Mutating a minibinder against a GntR family regulator

How can a small protein fit a surface that mixes strong charges with small nonpolar patches? The target, a GntR family transcriptional regulator from Micromonospora, poses this problem. Arg47, Arg51 and Arg58 line one stretch, Thr65, Pro67 and Leu107 offer carbon to pack against, and Ala97 and Ala98 lie near the charged Arg100 and Glu101.

The target sequence: MIDFRAERAVYQQLADLLREEIASGRIGPGELLPSSKRLEQEHGVSRETVRRALAVLRGEGLIVTEPSYGTRVRVAEERKRVSVPRGASVISRPATAAEREQLDIPLGGHVLVVMVGGRVRGPVHAADRTELTTA

The 72-residue starting binder: DLEFYINLLIKKQNEYEYYLDRYQRRQRGEDDGDDGLDDDDLEYILEIYRRDIRELRREVRRQQRELRRHHQ

Predicted structure:
Amino acid sequence: MIDFRAERAVYQQLADLLREEIASGRIGPGELLPSSKRLEQEHGVSRETVRRALAVLRGEGLIVTEPSYGTRVRVAEERKRVSVPRGASVISRPATAAEREQLDIPLGGHVLVVMVGGRVRGPVHAADRTELTTA
Amino acid sequence: DLEFYINLLIKKQNEYEYYLDRYQRRQRGEDDGDDGLDDDDLEYILEIYRRDIRELRREVRRQQRELRRHHQ
Repeated sequence: MIDFRAERAVYQQLADLLREEIASGRIGPGELLPSSKRLEQEHGVSRETVRRALAVLRGEGLIVTEPSYGTRVRVAEERKRVSVPRGASVISRPATAAEREQLDIPLGGHVLVVMVGGRVRGPVHAADRTELTTA
Repeated sequence: DLEFYINLLIKKQNEYEYYLDRYQRRQRGEDDGDDGLDDDDLEYILEIYRRDIRELRREVRRQQRELRRHHQ
């Protein structure tokens, strides 16, 4: 239930509701999400609110949008473990077109970039298939 | 390498034109033949393609300059 009087933004509340449906399995792995129009109608929210909520879920790696696939719950994959050097920081950013092609990352997918001393160290990693470990 | 980026650019341009045509036909009320992509999906995909094409064009130009420097 979305509370239009709450401090938490409406798009964040919608993302929370959808995240819960995914976590509970009510929308299962590989299953289509309801259309944006359906979500607007069911929750009484604007199109922009739906777009922002879906952007949150895409950034978290919970849903995937592809041309011949639609918008679906991501199917979990085994994570590759990557050791992070001491003194490193890690940032997340949207993948470039080349990175998506080379790493088989869906549209809107992110990469993790390991930084040491303000410089990139090593290759980038697919965020949704990578587990970082400390050295 | 340059060939990789050129081929990827061509691929993205072709895909973009395909989905742009479908979007424009849908906006005119014509049947575009797509199952499973709503208007927001198409708009999202087109936005990503536009960004990709701009980025790849810049990278192709960068790779071309690198090749000239190595052949001097």

The binder meets the site with two helices and the loop between them. Each variant is compared with the baseline, the best design so far, and mutations are always in the binder. All structures and changes in binding here are computed, not measured.

1. Q: What does His71→Asn do to binding? A: Predicted binding is essentially unchanged, and the baseline stays. Neither residue makes steady contact from the end of helix 2. The binder loses packing from Phe4 to target Glu101 and from Leu37 to target Pro67, at no evident cost.

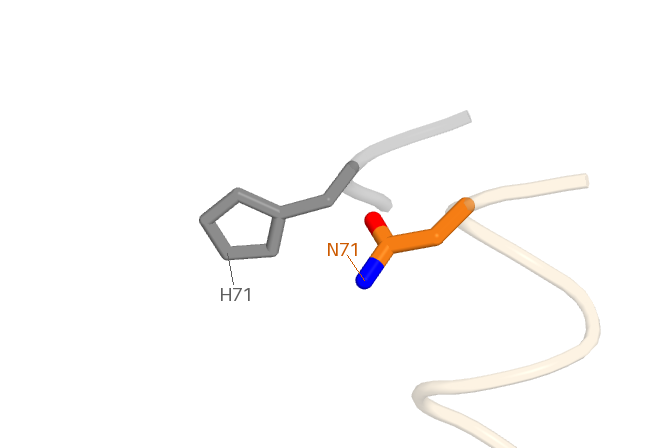
His71→Asn has no target residue near enough to draw; close-ups show old side chains in gray, new ones in orange and target residues in blue. The close-ups each come from a single predicted structure, whose polar contacts are dashed; the description keeps to bonds found in a majority of the models.

2. Q: Is Tyr5→Ile a favourable change? A: It is predicted to be neutral, so it is not kept. Both side chains only graze target Ala98 from helix 1, which suggests that the aromatic ring adds little here.

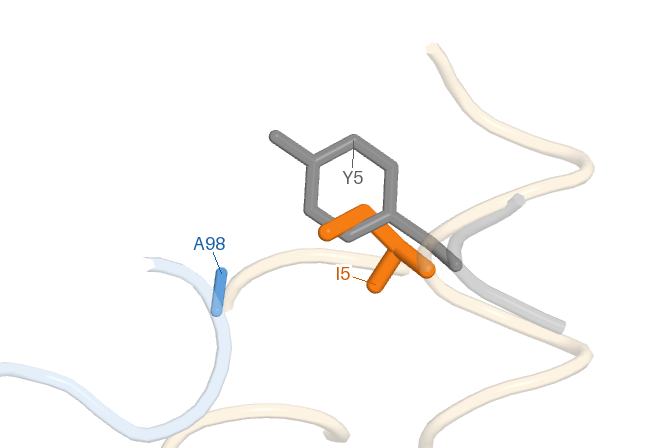
Tyr5→Ile beside target Ala98.

3. Q: With Phe4→Met and Leu56→Gln, would the binder hold on more firmly? A: No, far less firmly by prediction. In the baseline, Phe4 in helix 1 packs against target Glu101 and Gln102, and Leu56 in helix 2 against target Ala97. The variant has no reliable modelled placement, so its contacts cannot be read. Losing a ring or making a nonpolar contact polar could each be responsible.

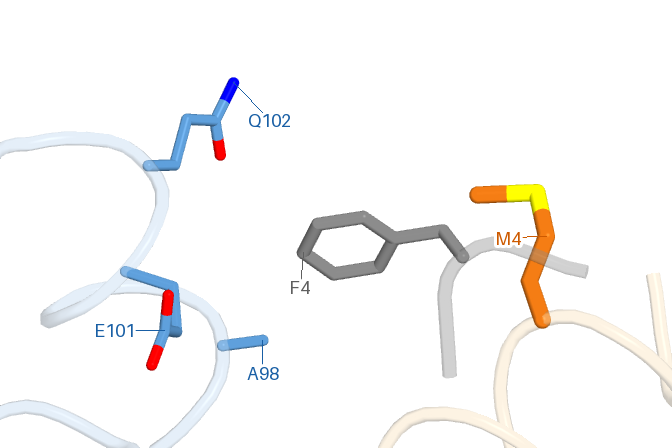
Phe4→Met with target Ala98, Glu101 and Gln102.

4. Q: How do Glu55→Asp and Leu56→Phe affect binding? A: They greatly impair predicted binding. The shorter Asp55 loses the packing Glu55 had on target Thr96, while Phe56 touches target Ala98 as well as Ala97. Wider contact need not mean better fit: the ring may be too bulky, though the two effects cannot be separated.

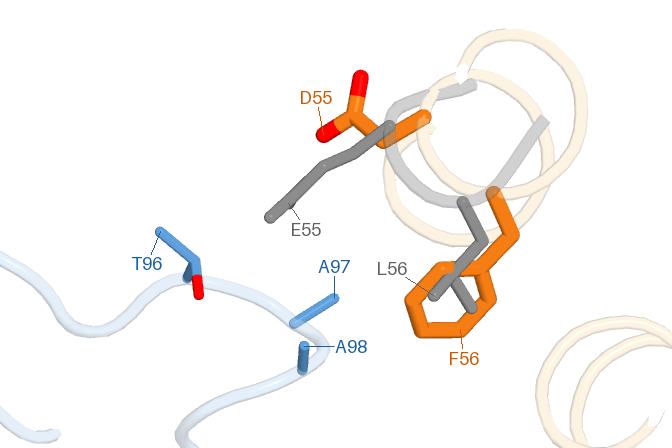
Glu55→Asp and Leu56→Phe with target Thr96, Ala97 and Ala98.

5. Q: Could Glu43→Ile with Leu56→Tyr be a favourable pair? A: No, the prediction is strongly unfavourable. Ile43 in helix 2 gives up a salt bridge to target Arg47. Tyr56 packs on target Ala97 and Ala98 and hydrogen-bonds to the Ala97 backbone. A ring at 56 again accompanies a large loss, hinting that this spot suits leucine's size.

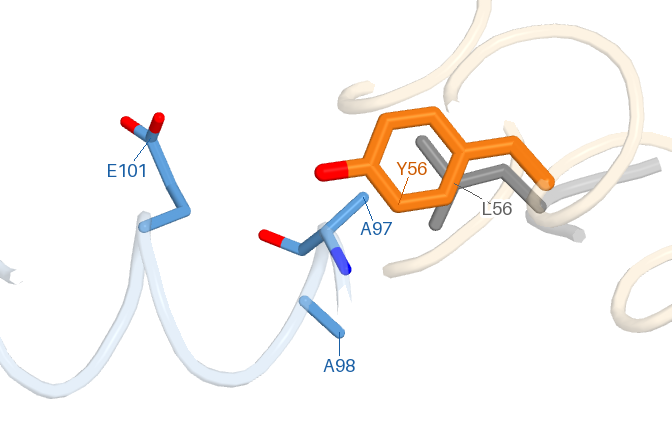
Leu56→Tyr with target Ala97, Ala98 and Glu101.

6. Q: Would Tyr44→Asn and Ile48→Ala give a firmer hold? A: No, the modelled hold is weaker. Tyr44 in helix 2 lies against target Arg58 and Thr65, whereas Asn44 has no steady contact. Ala48 packs on target Leu107, which Ile48 only brushed, so the missing ring is the likelier cause.

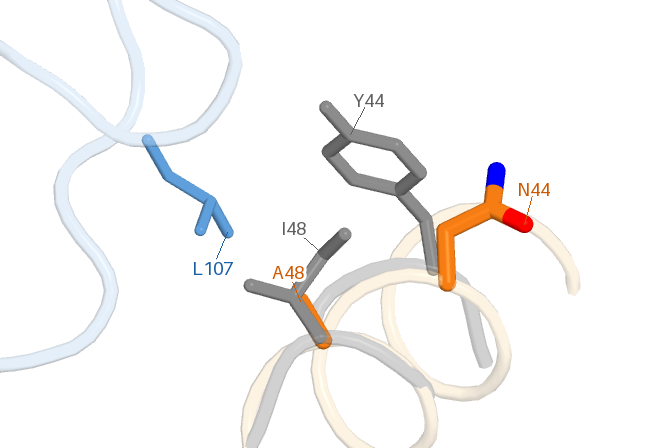
Tyr44→Asn and Ile48→Ala near target Leu107, with the old binder laid onto the new pose.

7. Q: What is the effect of Leu8→Asn? A: Predicted binding falls sharply. Leu8 in helix 1 packs on target Ala98 and Glu101, and with asparagine the binder cannot be placed with confidence. This lone mutation shows that position 8 matters, probably because leucine covers nonpolar surface that a small amide cannot.

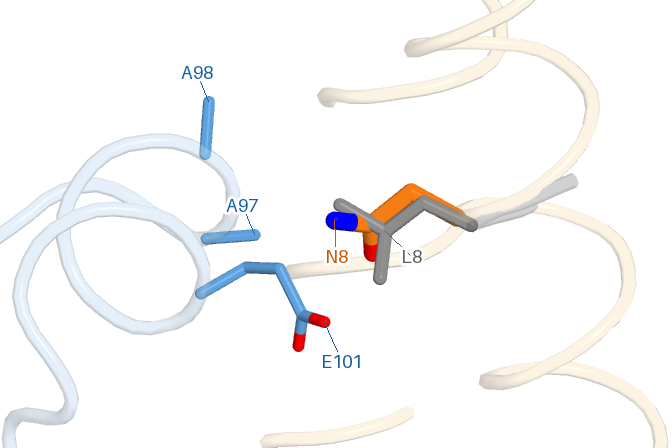
Leu8→Asn with target Ala97, Ala98 and Glu101.

8. Q: Are Phe4→Asn and Tyr5→Val favourable together? A: No, they are predicted to be unfavourable. Asn4 loses the packing on target Glu101 and Gln102, and Val5 no longer reaches target Ala98. Since position 5 tolerated isoleucine, suspicion falls mainly on the loss of Phe4.

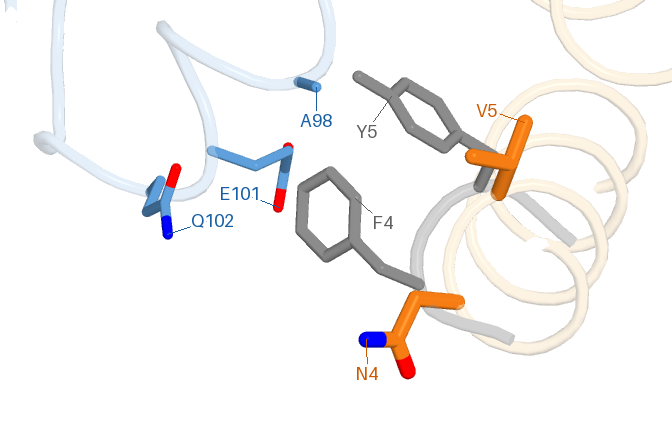
Phe4→Asn and Tyr5→Val with target Ala98, Glu101 and Gln102.

9. Q: If the binder carried Phe4→Gln and Glu55→Asp, would it grip more firmly? A: No, it is expected to grip less firmly. Gln4 drops its contacts with target Glu101 and Gln102, Asp55 leaves target Thr96, and binder Leu56 slips off target Ala97. Either mutation could be loosening this end of the interface.

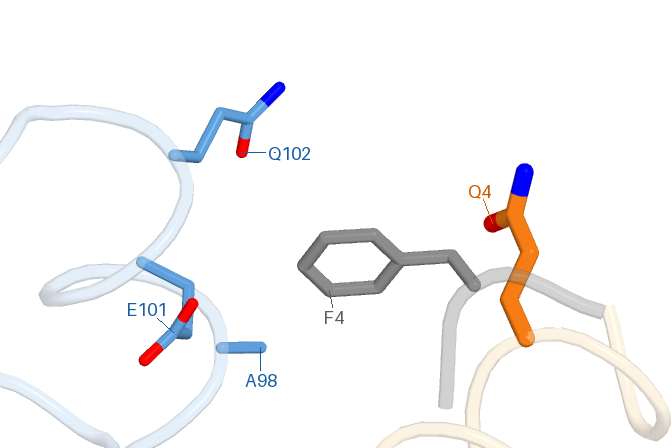
Phe4→Gln with target Ala98, Glu101 and Gln102.

10. Q: What does Tyr19→Arg do? A: It leaves predicted binding about the same and is not kept. Both residues pack on target Pro67 from helix 1, so arginine's long carbon stem can apparently stand in for the ring.

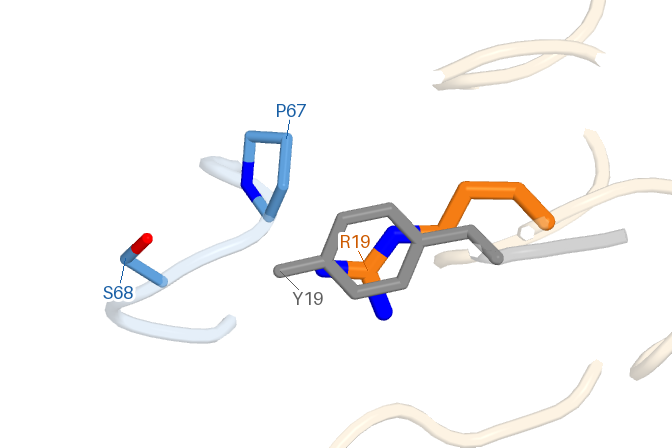
Tyr19→Arg with target Pro67 and Ser68.

11. Q: Would you call Asp40→Glu with Arg51→Gln favourable? A: Yes, it is predicted to be favourable, and both mutations enter the baseline. Binder Asp40 in helix 2 bonds to target Ser36 and Arg47 but sits near the target's own Glu40, a like charge. The longer glutamate escapes that neighbour, packs on target Arg51 and Leu54, and forms a salt bridge with target Arg58, while binder Asp39 takes over target Arg47. Binder position 51 has no steady contact either way, so the glutamate is the likelier contributor, though it is not tested alone.

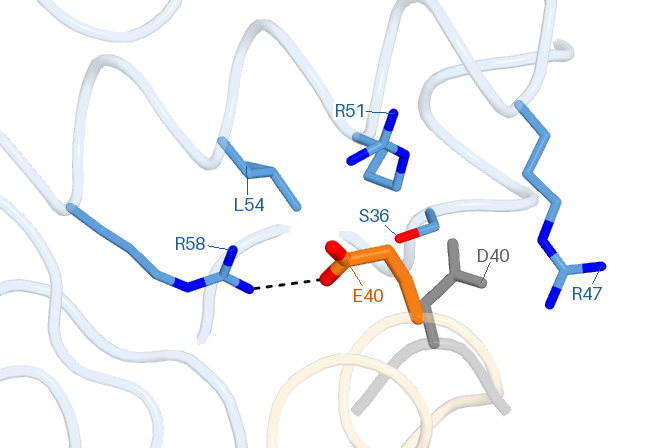
Asp40→Glu with target Ser36, Arg47, Arg51, Leu54 and Arg58.

12. Q: Would Glu43→Val and Glu55→Tyr tighten the hold? A: No, the computed hold is about as firm, and the baseline stays. Val43 loses the salt bridge to target Arg47, but binder Glu40 now pairs with target Arg47 and Arg51, perhaps compensating. Tyr55 loses a hydrogen bond to the target Ala97 backbone yet packs on Thr96 and Ala97, suggesting that reach matters more than charge at 55.

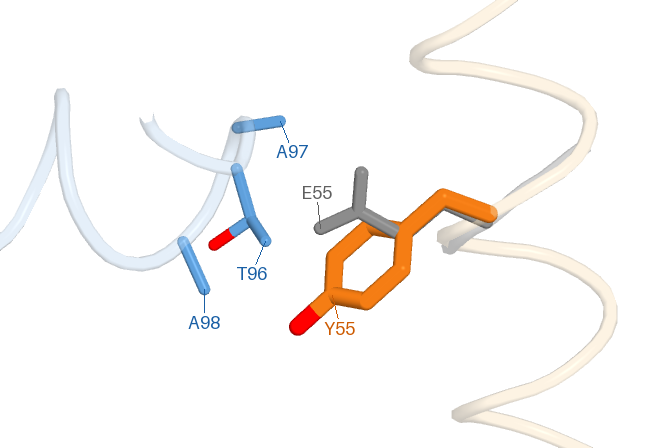
Glu55→Tyr with target Thr96, Ala97 and Ala98.

13. Q: What happens to binding with Glu40→Gln and Ile45→Tyr? A: Predicted binding is impaired. Uncharged Gln40 loses the salt bridge to target Arg58 and all steady packing. Ile45 in helix 2 fits against target Thr65, Pro67 and Leu107, but Tyr45 keeps only Leu107. The binder shifts, and its Asp38 lets go of target Ser36. Lost charge and added bulk are both plausible causes.

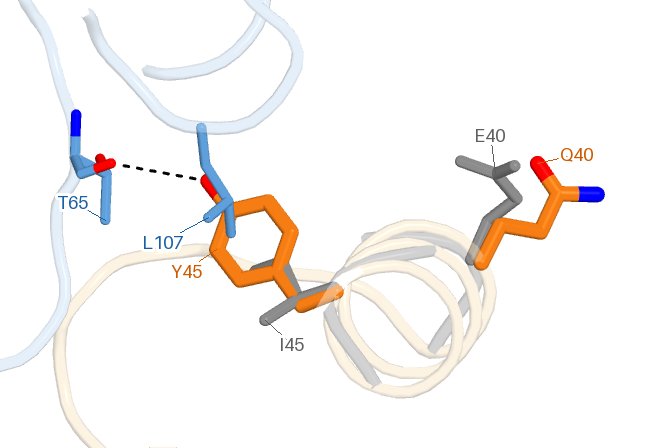
Glu40→Gln and Ile45→Tyr near target Thr65 and Leu107, with the old binder laid onto the new pose.

14. Q: Are the loop mutations Asp34→Thr and Leu37→Asn favourable? A: Yes, predicted binding improves, and both join the baseline. Position 34 has no steady contact before or after. Asn37 keeps leucine's packing on target Pro67 and adds hydrogen bonds to the backbone of target Glu66 and Ser68, while binder Tyr19 gains one to Ser68. An amide suits exposed backbone, which probably explains the gain, although Thr34 may share the credit.

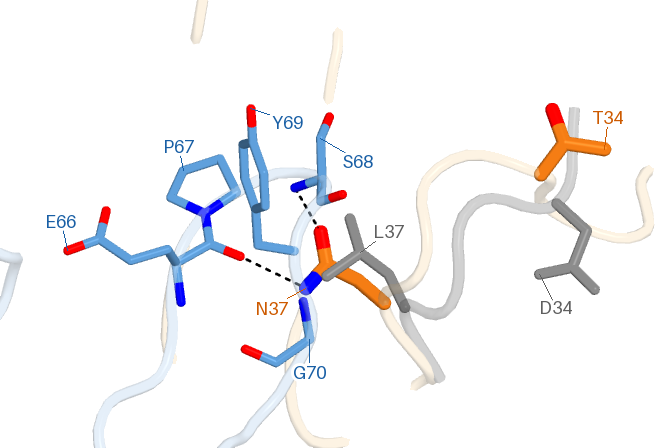
Asp34→Thr and Leu37→Asn with target Glu66, Pro67, Ser68, Tyr69 and Gly70.

15. Q: Given Ile45→Tyr and Glu55→Asn, would the binder hold more firmly? A: No, much less firmly in the model. Tyr45 keeps isoleucine's partners and adds a hydrogen bond to the target Glu66 backbone, but binder Asn37 and Tyr49 stop packing on target Pro67, as though crowded out. The short Asn55 also loses target Thr96 and Ala97, so both mutations are suspects.

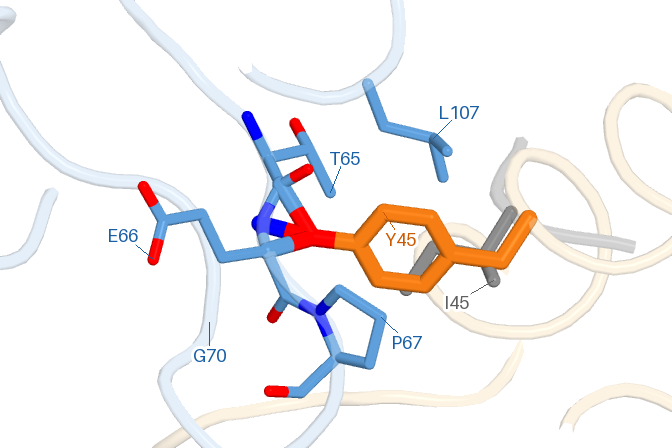
Ile45→Tyr with target Thr65, Glu66, Pro67, Gly70 and Leu107.

16. Q: What do Asn37→Leu and Glu40→Asp do to binding? A: They weaken predicted binding. Both restore starting residues. Leu37 still packs on target Pro67, but its side chain cannot hydrogen-bond to the backbone there. Asp40 trades target Arg58 for salt bridges to Arg47 and Arg51 and again approaches the target's Glu40. This supports the earlier readings without separating the two positions.

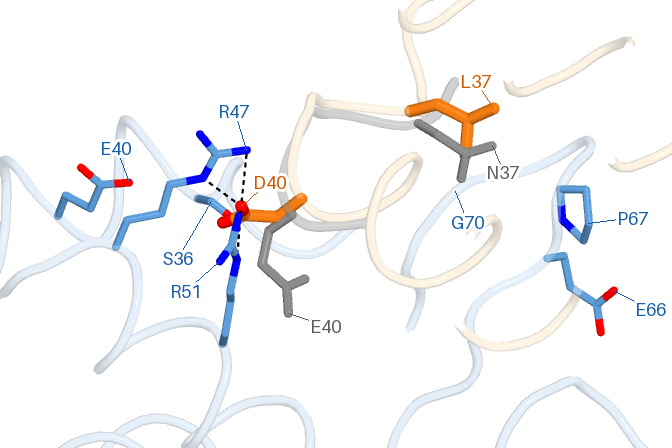
Asn37→Leu and Glu40→Asp with target Ser36, Glu40, Arg47, Arg51, Glu66 and Pro67.

17. Q: Is Lys11→Glu with Ile45→Tyr a favourable combination? A: No, it is predicted to be very unfavourable. Lys11 in helix 1 forms a salt bridge with target Glu101, and Glu11 puts a like charge there instead. Tyr45 again bonds to the target Glu66 backbone, while binder Asn37 loses that bond and its packing on target Pro67. Repulsion and crowding may both contribute.

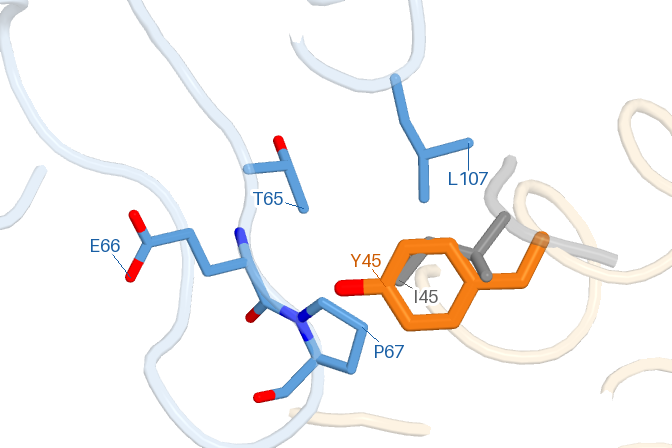
Ile45→Tyr with target Thr65, Glu66, Pro67 and Leu107.

18. Q: Would Glu15→Leu make the hold firmer? A: Yes, the predicted hold is firmer, and Leu15 enters the baseline. Neither residue steadily touches the target from helix 1. Elsewhere, binder Asp41 gains a salt bridge to target Arg58 and binder Tyr49 leaves target Pro67. The contacts do not clearly explain the gain; leucine may steady the binder's own fold.

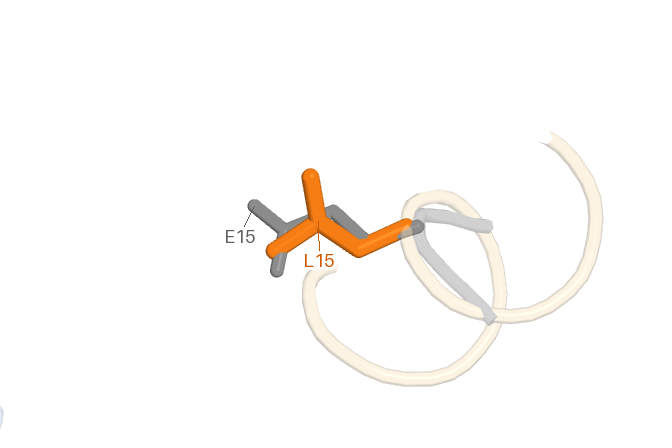
Glu15→Leu, with no target residue near enough to draw.

19. Q: How do Asp35→Gly and Ile48→Glu change binding? A: Predicted binding hardly moves, and the baseline stays. Gly35 in the loop skims target Ser68 and Tyr69, where aspartate had no steady contact. Glu48 packs on target Leu107, which isoleucine only brushed, and binder Asp41 loses its bridge to target Arg58. Both mutated positions seem tolerant, unless their effects cancel.

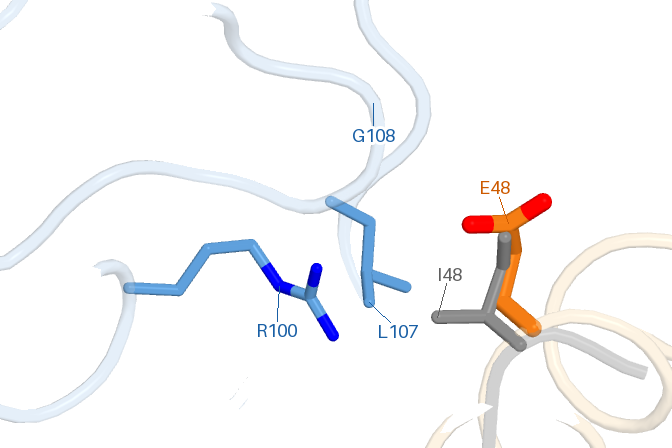
Ile48→Glu with target Arg100, Leu107 and Gly108.

The best design overall comes from variant 18 and carries Glu15→Leu, Asp34→Thr, Leu37→Asn, Asp40→Glu and Arg51→Gln. It is predicted to bind far better than the starting binder, with a confidently modelled interface.

Its sequence: DLEFYINLLIKKQNLYEYYLDRYQRRQRGEDDGTDGNDDEDLEYILEIYRQDIRELRREVRRQQRELRRHHQ

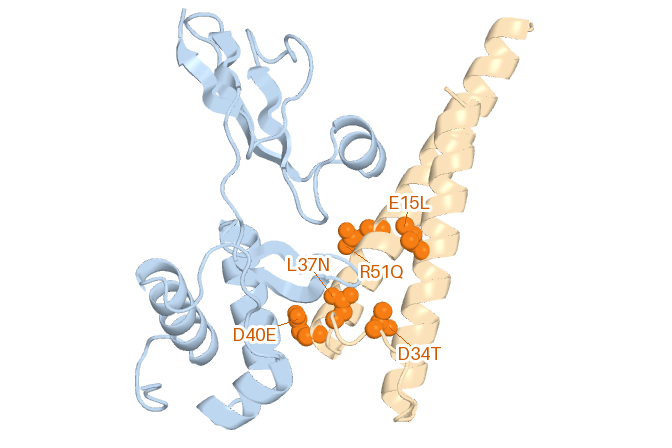
The final complex, with the target in pale blue, the binder in pale orange and side chains that differ from the start as orange spheres.

So what does this target want? Around target Ala97, Ala98 and Glu101, the predictions favor nonpolar packing from binder Phe4, Leu8 and Leu56, with Leu8 the best established. They also favor a positive Lys11 facing target Glu101 and a side chain at 55 long enough to reach target Thr96. Binder Asp52 pairs with target Arg100, though it is never varied.

At the target's arginines, the predictions favor acidic side chains, especially a glutamate at binder position 40 that reaches target Arg58, alongside the ring of binder Tyr44. Near target Pro67, they favor a compact isoleucine at 45 and an asparagine at 37 that bonds to the target backbone. Leucine at 15 is favored too, despite making no steady contact.

The changes to avoid, by prediction, are small polar residues at 4, 8, 44 and 55, rings at 45 and 56, and a negative charge at 11. Apart from position 8, these warnings rest on paired mutations and are less certain. A variant can gain contacts and still be predicted to bind worse, so a new side chain should be judged also by what its neighbours lose.